Scientist: The target is an AlpA family transcriptional regulator from Enterobacterales: MPKTRSDLTEDSLIDLKYITNDSGFTAKYFYSLIKRGEFPIPIKLGRSSRWLLKDYSEWKARHIGRRDSRQRLK

The starting antibody Fv is: VH: QVQLVQSGAEVKKPGASVKVSCKASGYTFTDYIINWVRQAPGQGLEWMGEIFIKLDLTYYDEKFQGRVTMTRDTSISTAYMELSRLRSDDTAVYYCARDTVEEDSPDHYWGQGTTVTVSS VL: DIQMTQSPSFLSASVGDRVTITCRASQSVKSNLAWYQQKPEKAPKRLIYKASNLNSGVPSRFSGSGSGTEFTLTISSLQPEDFATYYCQQEQDPPYTFGQGTKLEIK

The two are predicted to dock like this:
């Protein structure tokens, strides 16, 4: 059973649907990033692909830190 | 030219498994996504899942999770879909289709389909 | 999951008519919507990708429009070979759900 948002921890395993829902980007966008080495490679659990929530969150934090907009600093 | 050639029709009993192959030619197999889509007789299209070939990266529709496995053998440019614990309502034509990671690609290719019939 | 609803489910029209098929998503798919044509006993063929872009080899009488939750496929002058079932598919968020289909019959 997928857990509620209140049950998620940094070690929680998330799937592609979580990532596309949370980010608003398509799966193809993330596949292209993985192909270029710019997004974490998933963990294989049998034939299923999952990510650690921690790894996805760190990717998001890096992209927030790369923004050029100074308006958000105020 | 791009081709996707699927394995032949299968007749199975309930509880069995089926493994459909999709042999690719005319392009760099590892650079692309293979989608699996099925269509029950007289019904619409149903997306089952996908595999990004280069990284063996899979996502399955939750309704098939635990029964479907998508794999590939890059040495023979072939993708596979295996569906286990077959039921009569798994009777359908199963298609593979190639998709790209590029957002603006005007080409989209399908296999010819594989009929799987599940009956006692 | 994003639900896709097509209307109408069945459409009868004459050669030369302008026909419009509508697809509605239960939540925004931005422009990540494709249209497919399927003739009996054949694999589907993609007509439109990213809401409005024609696939290679698709006649210019086909066009797509829309964004967000509402999309249309238009055939500007219906031809006999356009008899088929048409499906929309969202590609924003997996599973990449299809609409239930629109069967177009020529009068």
């Amino acid at each position: 059973m997928p857990k509620t948002r209140s049950d998620l921890t940094e070690d929680s395993l998330i799937d592609l649907k979580y990532i596309t829902n949370d980010s608003g980007f398509t799966a193809k966008y993330f596949y292209s990033l993985i192909k270029r080495g710019e997004f974490p490679i998933p963990i294989k659990l049998g034939r299923s692909s999952r990510w650690l929530l921690k790894d996805y969150s760190e990717w998001k934090a890096r992209h927030i830190g790369r923004r050029d907009s100074r308006q958000r600093l105020k | 030219q791009v081709q996707l050639v699927q394995s032949g029709a299968e007749v199975k009993k309930p509880g069995a498994s089926v493994k459909v192959s999709c042999k690719a030619s005319g392009y760099t197999f590892t650079d692309y996504i293979i989608n699996w889509v099925r269509q029950a007789p007289g019904q619409g299209l149903e997306w089952m899942g996908e595999i990004f070939i280069k990284l063996d990266l899979t996502y399955y529709d939750e309704k098939f999770q635990g029964r479907v496995t998508m794999t590939r053998d890059t040495s023979i440019s072939t993708a596979y879909m295996e569906l286990s614990r077959l039921r009569s309502d798994d009777t359908a034509v199963y298609y593979c289709a190639r998709d790209t990671v590029e957002e603006d690609s005007p080409d989209h290719y399908w296999g010819q389909g594989t009929t799987v019939t599940v009956s006692s | 999951d994003i639900q896709m609803t097509q209307s109408p489910s069945f459409l009868s029209a004459s050669v030369g008519d302008r026909v419009t098929i509508t697809c509605r998503a239960s939540q925004s798919v931005k422009s990540n919507l494709a249209w497919y044509q399927q003739k009996p006993e054949k694999a589907p063929k993609r007509l439109i990708y990213k809401a409005s872009n024609l696939n290679s080899g698709v006649p210019s009488r086909f066009s797509g429009s829309g964004s967000g939750t509402e999309f249309t496929l238009t055939i500007s002058s219906l031809q006999p070979e356009d008899f088929a079932t048409y499906y929309c598919q969202q590609e924003q968020d997996p599973p990449y759900t299809f609409g239930q289909g629109t069967k177009l019959e020529i009068k």

Where do they meet?

Colleague: Around the target's Tyr31 and Lys28, on a helix faced by the heavy chain (HC) loops. CDR-H2 extends to Lys44, Arg47 and Ser49, while the light chain (LC) reaches Leu16 and Lys17. Antibody residues carry HC or LC, target residues have no prefix, and numbering is sequential along each chain. The structures and the direction of every binding change are computed predictions, unconfirmed by measurement.

Scientist: With the starting design as the parent, what does HC Glu50Phe do?

Colleague: The glutamate, in CDR-H2, lies against Tyr31 and hydrogen-bonds to it. Predicted affinity falls sharply, and the mutant has no reliable placement on the target. Phenylalanine cannot make that bond and probably crowds the tyrosine.

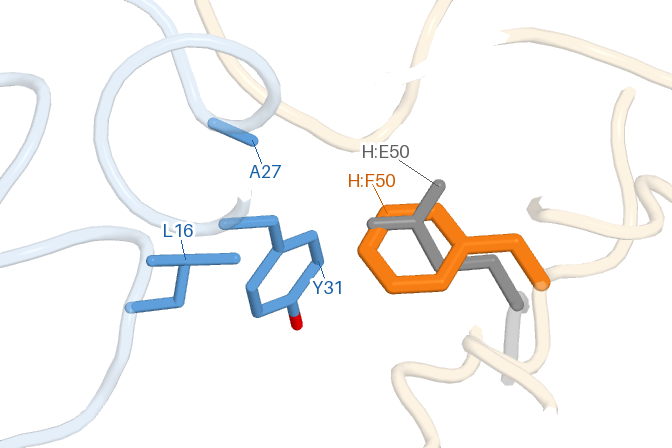
HC Glu50Phe, with the old side chain gray, the new one orange, and target Leu16, Ala27 and Tyr31 blue. Dashes in these pictures mark polar contacts in a single prediction; the discussion ignores those that don't recur across predictions.

Scientist: What about HC Thr58Asn, HC Tyr59Phe and HC Glu103Arg together?

Colleague: HC Thr58 hydrogen-bonds to Ser49 and the Arg47 backbone, HC Tyr59 covers Asp15, Leu16 and Lys17, and HC Glu103 hydrogen-bonds to Thr26. The combination is predicted to be strongly deleterious, and its geometry is uncertain. Arginine may be unwelcome near Lys28, but no single mutation can be blamed.

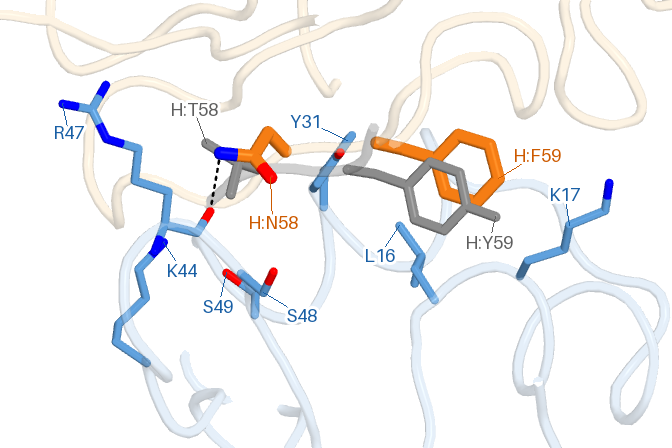
HC Tyr59Phe and HC Thr58Asn near target Leu16, Lys17, Arg47 and Ser49.

Scientist: And HC Ile33Glu?

Colleague: This CDR-H1 isoleucine rests on Tyr31. The modelled interaction gets much weaker, with no dependable structure. Burying a carboxylate against an aromatic ring likely costs it favorable contact with water.

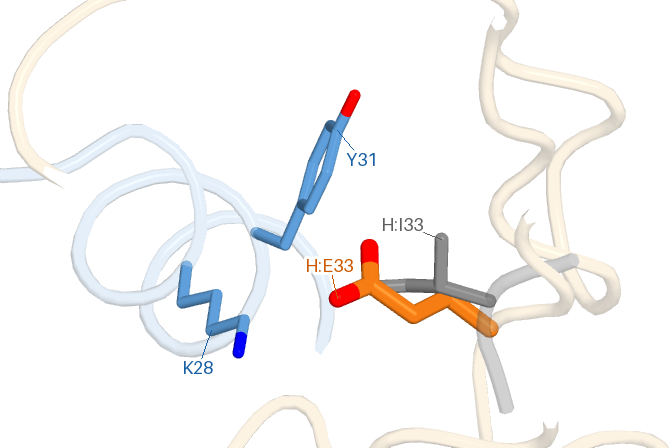
HC Ile33Glu beside target Lys28 and Tyr31.

Scientist: How do HC Glu50Leu, HC Val101Gln and LC Gln92Ser fare?

Colleague: Both HC residues touch Tyr31, and LC Gln92 hydrogen-bonds to the Gly24 backbone. Predicted affinity is far lower, and the new contacts are unclear. Disturbing two neighbors of Tyr31 is a plausible cause, though the three effects cannot be separated.

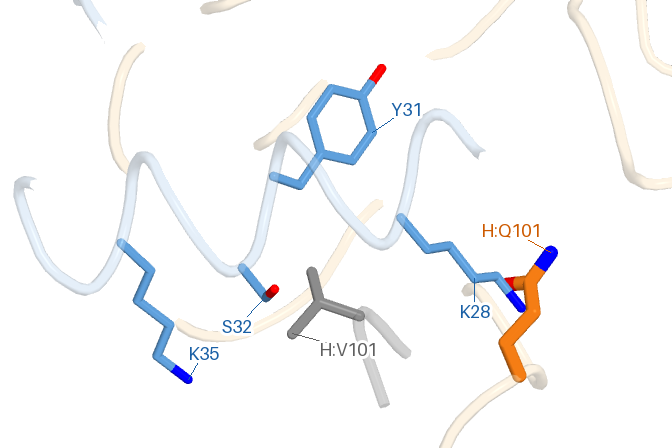
HC Val101Gln, laid onto the parent's pose, with target Lys28, Tyr31, Ser32 and Lys35.

Scientist: What about HC Glu50Gly with LC Glu91Asn and LC Asp93Leu?

Colleague: HC Glu50 bonds to Tyr31. In CDR-L3, LC Glu91 grazes Thr26 and Lys28, while LC Asp93 forms a salt bridge with Lys17 and a hydrogen bond with Thr20. Predicted affinity falls, and no convincing complex emerges. Removing three acidic groups probably suits this lysine-rich surface poorly.

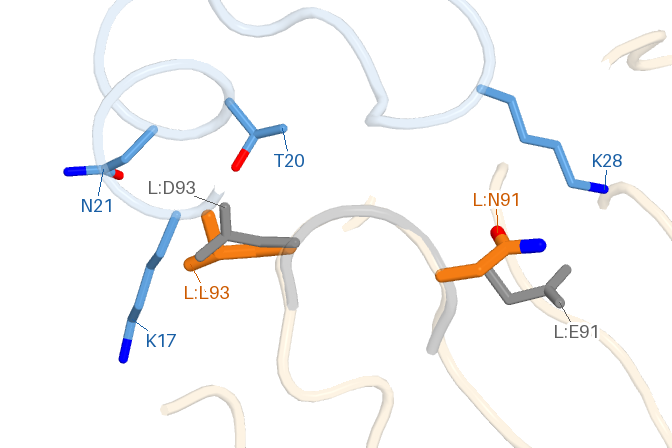
LC Asp93Leu and LC Glu91Asn with target Lys17, Thr20, Asn21 and Lys28.

Scientist: What happens with HC Leu57Arg?

Colleague: This CDR-H2 leucine nestles among Tyr31, Pro42, Ser49 and Trp51. The mutation is predicted to be highly deleterious. The binding arrangement is unresolved, but a long, charged side chain seems a poor match for that largely nonpolar pocket.

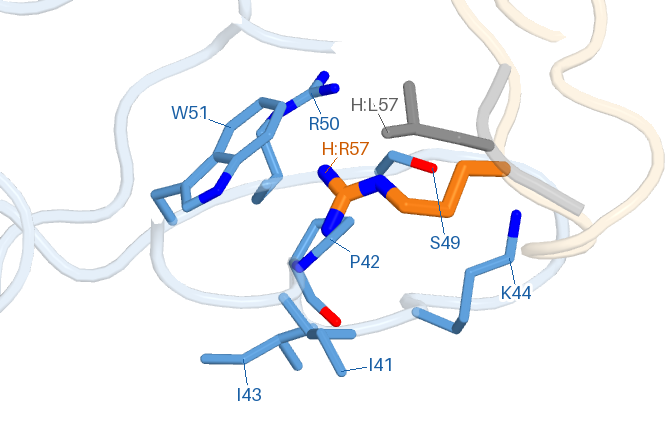
HC Leu57Arg, laid onto the parent's pose, near target Pro42, Lys44, Ser49 and Trp51.

Scientist: And HC Val101Glu?

Colleague: The valine, in CDR-H3, leans on Tyr31. The modelled interaction gets weaker, without a trustworthy pose. Despite the nearby lysines, a nonpolar group may serve better beside the ring.

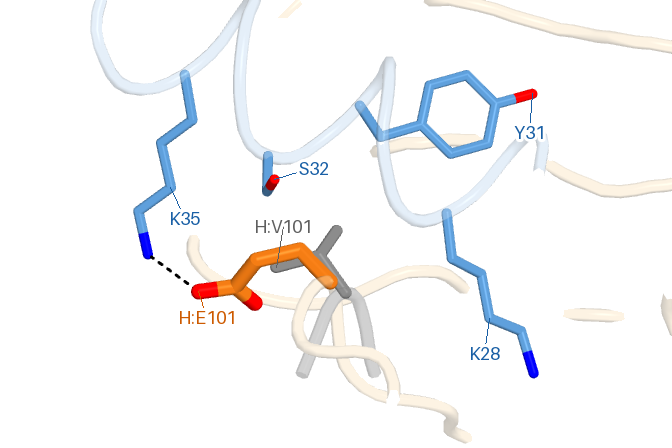
HC Val101Glu among target Lys28, Tyr31, Ser32 and Lys35.

Scientist: What does HC Thr100Ser do?

Colleague: This CDR-H3 threonine only brushes Lys28. Predicted affinity rises, and the mutant becomes the parent. The serine's backbone hydrogen-bonds to Lys28, although that lysine also sits near the positive LC Arg46. Shedding a methyl group may let the loop settle differently.

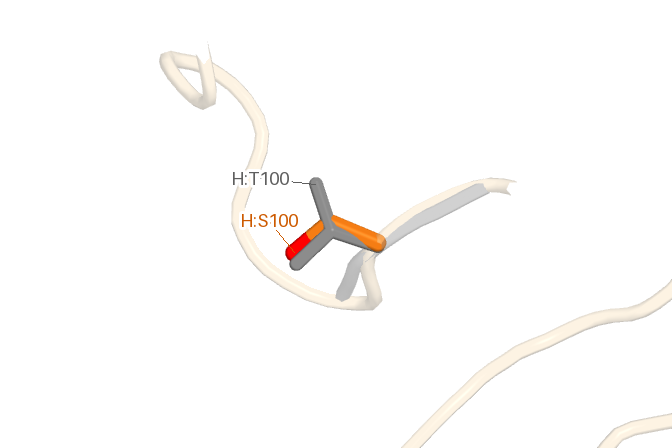
HC Thr100Ser, with no target residue close enough to be drawn.

Scientist: How about HC Glu50Ile?

Colleague: The glutamate still touches and hydrogen-bonds to Tyr31. Predicted affinity is lower. Isoleucine keeps the packing but loses the bond, and the contacts of HC Leu57 with Ser49 and of the HC Ser100 backbone with Lys28 also go. Every mutant replacing this glutamate fares worse, suggesting that Tyr31 needs a polar partner here.

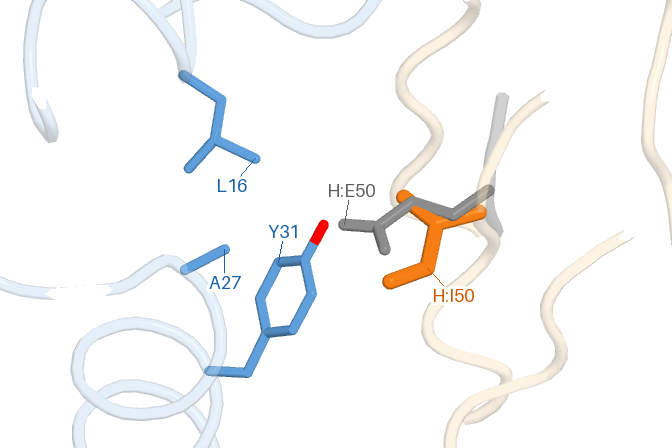
HC Glu50Ile with target Leu16, Ala27 and Tyr31.

Scientist: And HC Leu57Trp, HC Ser100Thr and LC Asp93Asn?

Colleague: These alter the leucine beside Trp51, the serine bonded to Lys28 and the aspartate paired with Lys17. The modelled interaction gets far weaker, leaving the contacts uncertain. An overfilled pocket, the returning threonine and the lost charge could each contribute.

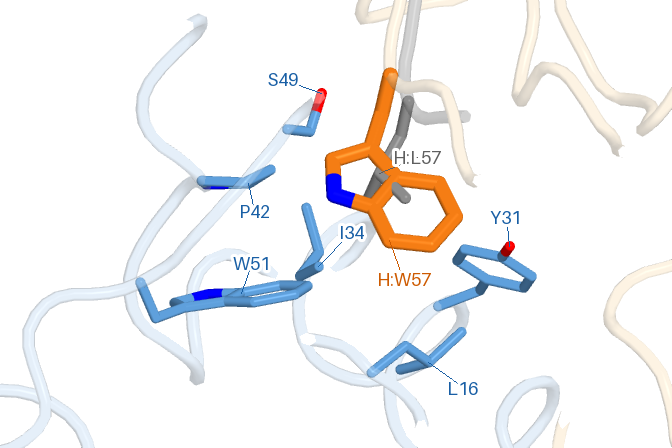
HC Leu57Trp among target Tyr31, Ile34, Pro42, Ser49 and Trp51.

Scientist: What about HC Leu55Ala?

Colleague: This CDR-H2 leucine presses against Ile34. Predicted affinity rises greatly, making this mutant the parent. Alanine just skims Ile34, Ile41 and Pro42, but HC Phe52 now reaches Ile34, HC Asp31 meets Lys35, and HC Ile33 meets Lys28. Meanwhile, LC Gln92 loses its bond to Gly24, and LC Pro94 its packing against Lys17 and Thr20. The leucine's bulk probably keeps neighboring HC residues from seating closely.

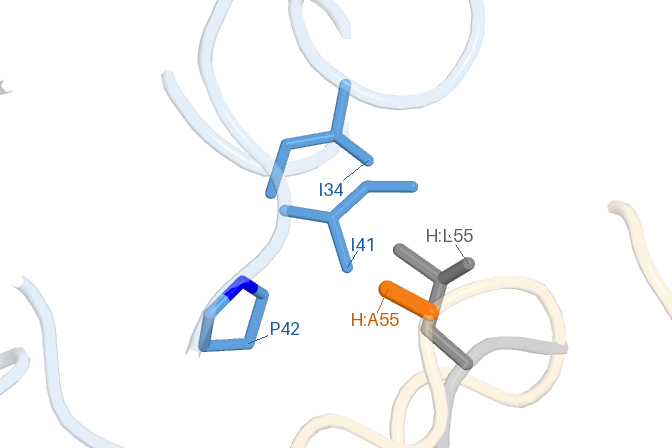
HC Leu55Ala with target Ile34, Ile41 and Pro42.

Scientist: How does HC Leu57Phe fare?

Colleague: The leucine still sits among Tyr31, Pro42, Ser49 and Trp51. Predicted affinity is much lower. Phenylalanine keeps those partners and adds Leu16, but HC Thr58 loses its backbone bond to Ser49, and packing is lost between HC Phe52 and Lys35 and between HC Asp56 and Lys44. The ring seems to wedge the loop outward.

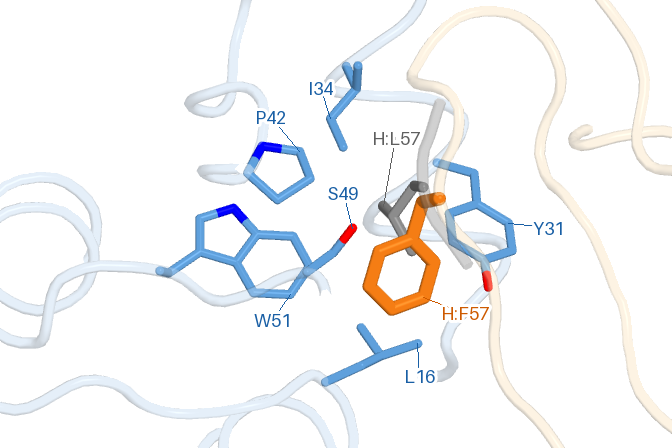
HC Leu57Phe among target Leu16, Tyr31, Pro42, Ser49 and Trp51.

Scientist: What about HC Ser100Asp, LC Pro94Leu and LC Tyr96Ser?

Colleague: HC Ser100 and LC Pro94 make backbone hydrogen bonds to Lys28 and Lys17 respectively, and LC Tyr96 scarcely reaches Ala27. The set is predicted to be beneficial, so all three pass into the parent. LC Leu94 keeps the backbone bond and lies against Leu16, Lys17 and Ala27. HC Asp100 only grazes Lys28, and LC Ser96 has no lasting contact. Elsewhere, LC Glu91 gains a salt bridge with Lys28, while HC Tyr59 leaves Leu16. The leucine's nonpolar packing may help, but no mutant isolates it.

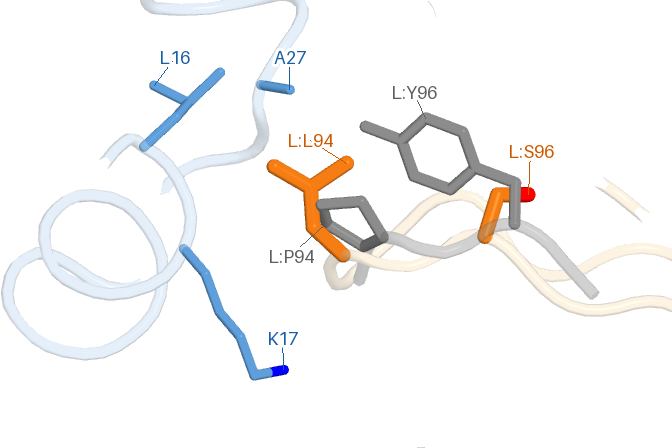
LC Pro94Leu and LC Tyr96Ser with target Leu16, Lys17 and Ala27.

Scientist: And HC Asp56Gly?

Colleague: This CDR-H2 aspartate rests against Lys44 and bonds to it through its own backbone. The modelled interaction gets weaker. Glycine retains the bond without the packing, and may also make the loop too flexible.

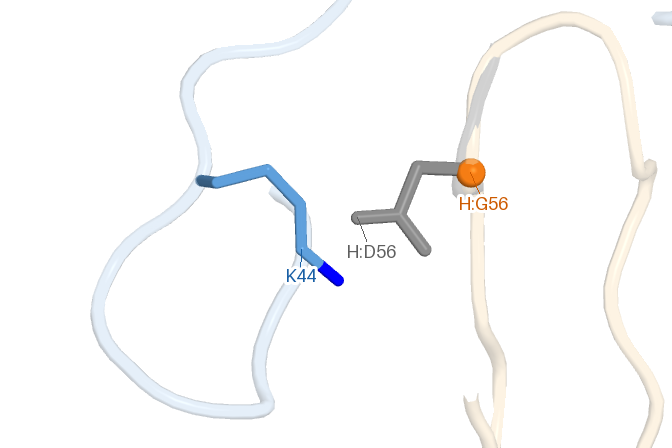
HC Asp56Gly beside target Lys44.

Scientist: What does HC Ile33Trp do?

Colleague: The isoleucine now touches both Lys28 and Tyr31. Predicted affinity falls steeply. Tryptophan touches the same residues, so the contacts do not explain the result, though its size could cause strain.

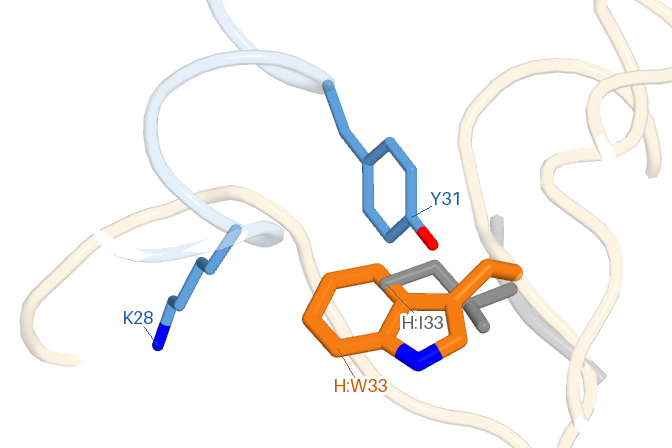
HC Ile33Trp beside target Lys28 and Tyr31.

Scientist: How about HC Asp31Gln, HC Ala55Leu and HC Val101Glu?

Colleague: HC Asp31 lies against Lys35, HC Ala55 skims Ile34 and Pro42, and HC Val101 contacts Tyr31 and Ser32. Together they are predicted to be severely deleterious. Lys35 gains a hydrogen bond from the glutamine and a salt bridge from the glutamate, and LC Gln92 regains Gly24. However, the leucine takes Ile34 back from HC Phe52, HC Ile33 loses Lys28, and HC Lys54 loses Lys35. The new polar bonds apparently cannot offset poorer seating, consistent with the single mutants at HC positions 55 and 101.

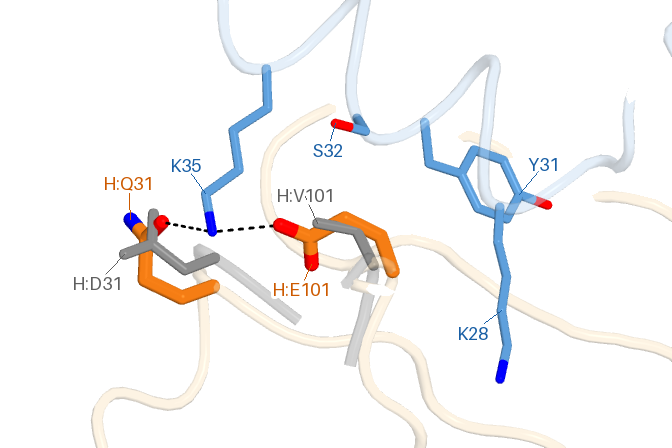
HC Val101Glu and HC Asp31Gln with target Lys28, Tyr31, Ser32 and Lys35.

Scientist: And LC Glu91Asn alone?

Colleague: The glutamate forms a salt bridge with Lys28. The mutation is predicted to be about neutral, so the parent stays. Asparagine hardly reaches Lys28, and LC Lys30 loses its bond to the Gly24 backbone. However, HC Asp100 gains a backbone bond to Lys28, and the like charge of LC Arg46 is no longer close to that lysine. These shifts may cancel.

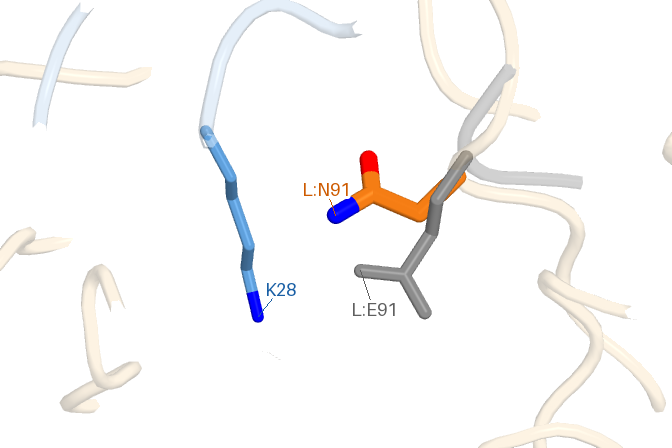
LC Glu91Asn beside target Lys28.

Scientist: What about HC Lys54Ile, HC Glu103Trp and LC Glu91Leu?

Colleague: HC Lys54 rests on Lys35, HC Glu103 bonds to Thr26 and touches Lys28, and LC Glu91 pairs with Lys28. Predicted affinity is far lower, with no reliable complex to inspect. Trading two acids around Lys28 for hydrophobic groups is a possible cause, though the individual contributions are unknown.

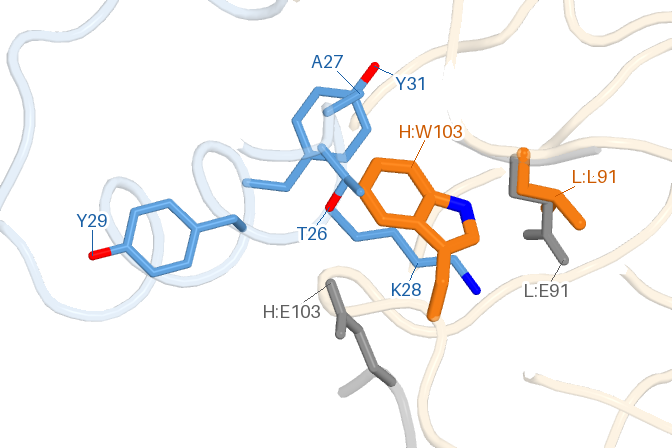
HC Glu103Trp and LC Glu91Leu, laid onto the parent's pose, near target Thr26, Lys28, Tyr29 and Tyr31.

Scientist: Which design ranks highest overall?

Colleague: The one carrying HC Leu55Ala, HC Thr100Asp, LC Pro94Leu and LC Tyr96Ser, whose predicted affinity is far higher than the starting design's: VH: QVQLVQSGAEVKKPGASVKVSCKASGYTFTDYIINWVRQAPGQGLEWMGEIFIKADLTYYDEKFQGRVTMTRDTSISTAYMELSRLRSDDTAVYYCARDDVEEDSPDHYWGQGTTVTVSS VL: DIQMTQSPSFLSASVGDRVTITCRASQSVKSNLAWYQQKPEKAPKRLIYKASNLNSGVPSRFSGSGSGTEFTLTISSLQPEDFATYYCQQEQDLPSTFGQGTKLEIK

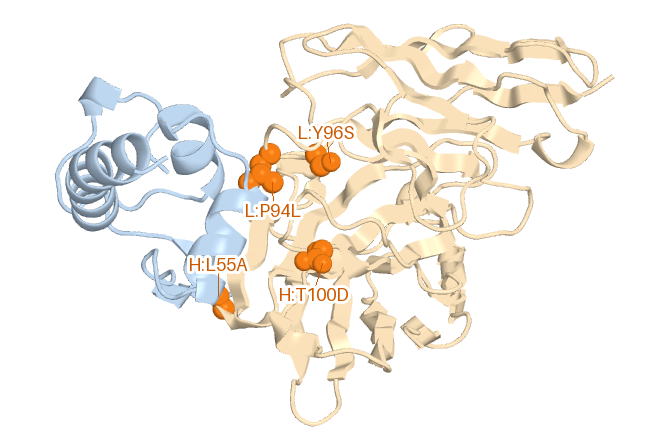
The whole final complex, with the target pale blue, the binder pale orange and side chains that differ from the start as orange spheres.

Scientist: So what does this target want from a binder?

Colleague: The predictions favor surrounding Tyr31 with a hydrogen-bonding HC Glu50, compact nonpolar HC Ile33 and HC Val101, and aromatic HC Phe52. They favor leucine at HC position 57, beside Pro42 and Trp51, and a small residue at HC position 55, with HC Asp56 and HC Thr58 holding Lys44 and Ser49.

In the top model, acidic side chains meet the lysines: HC Asp99 and HC Glu103 at Lys28, and LC Asp93 at Lys17, although LC Glu91 can give way to asparagine. LC Leu94 covers Leu16 and Ala27, but is supported only as part of a combination.

The predictions disfavor charge or large rings at HC positions 33 and 57, glutamate at HC position 101, glycine at HC position 56, and loss of the polar partner for Tyr31. They also argue against adding contacts at one residue when its bulk costs the neighbors theirs.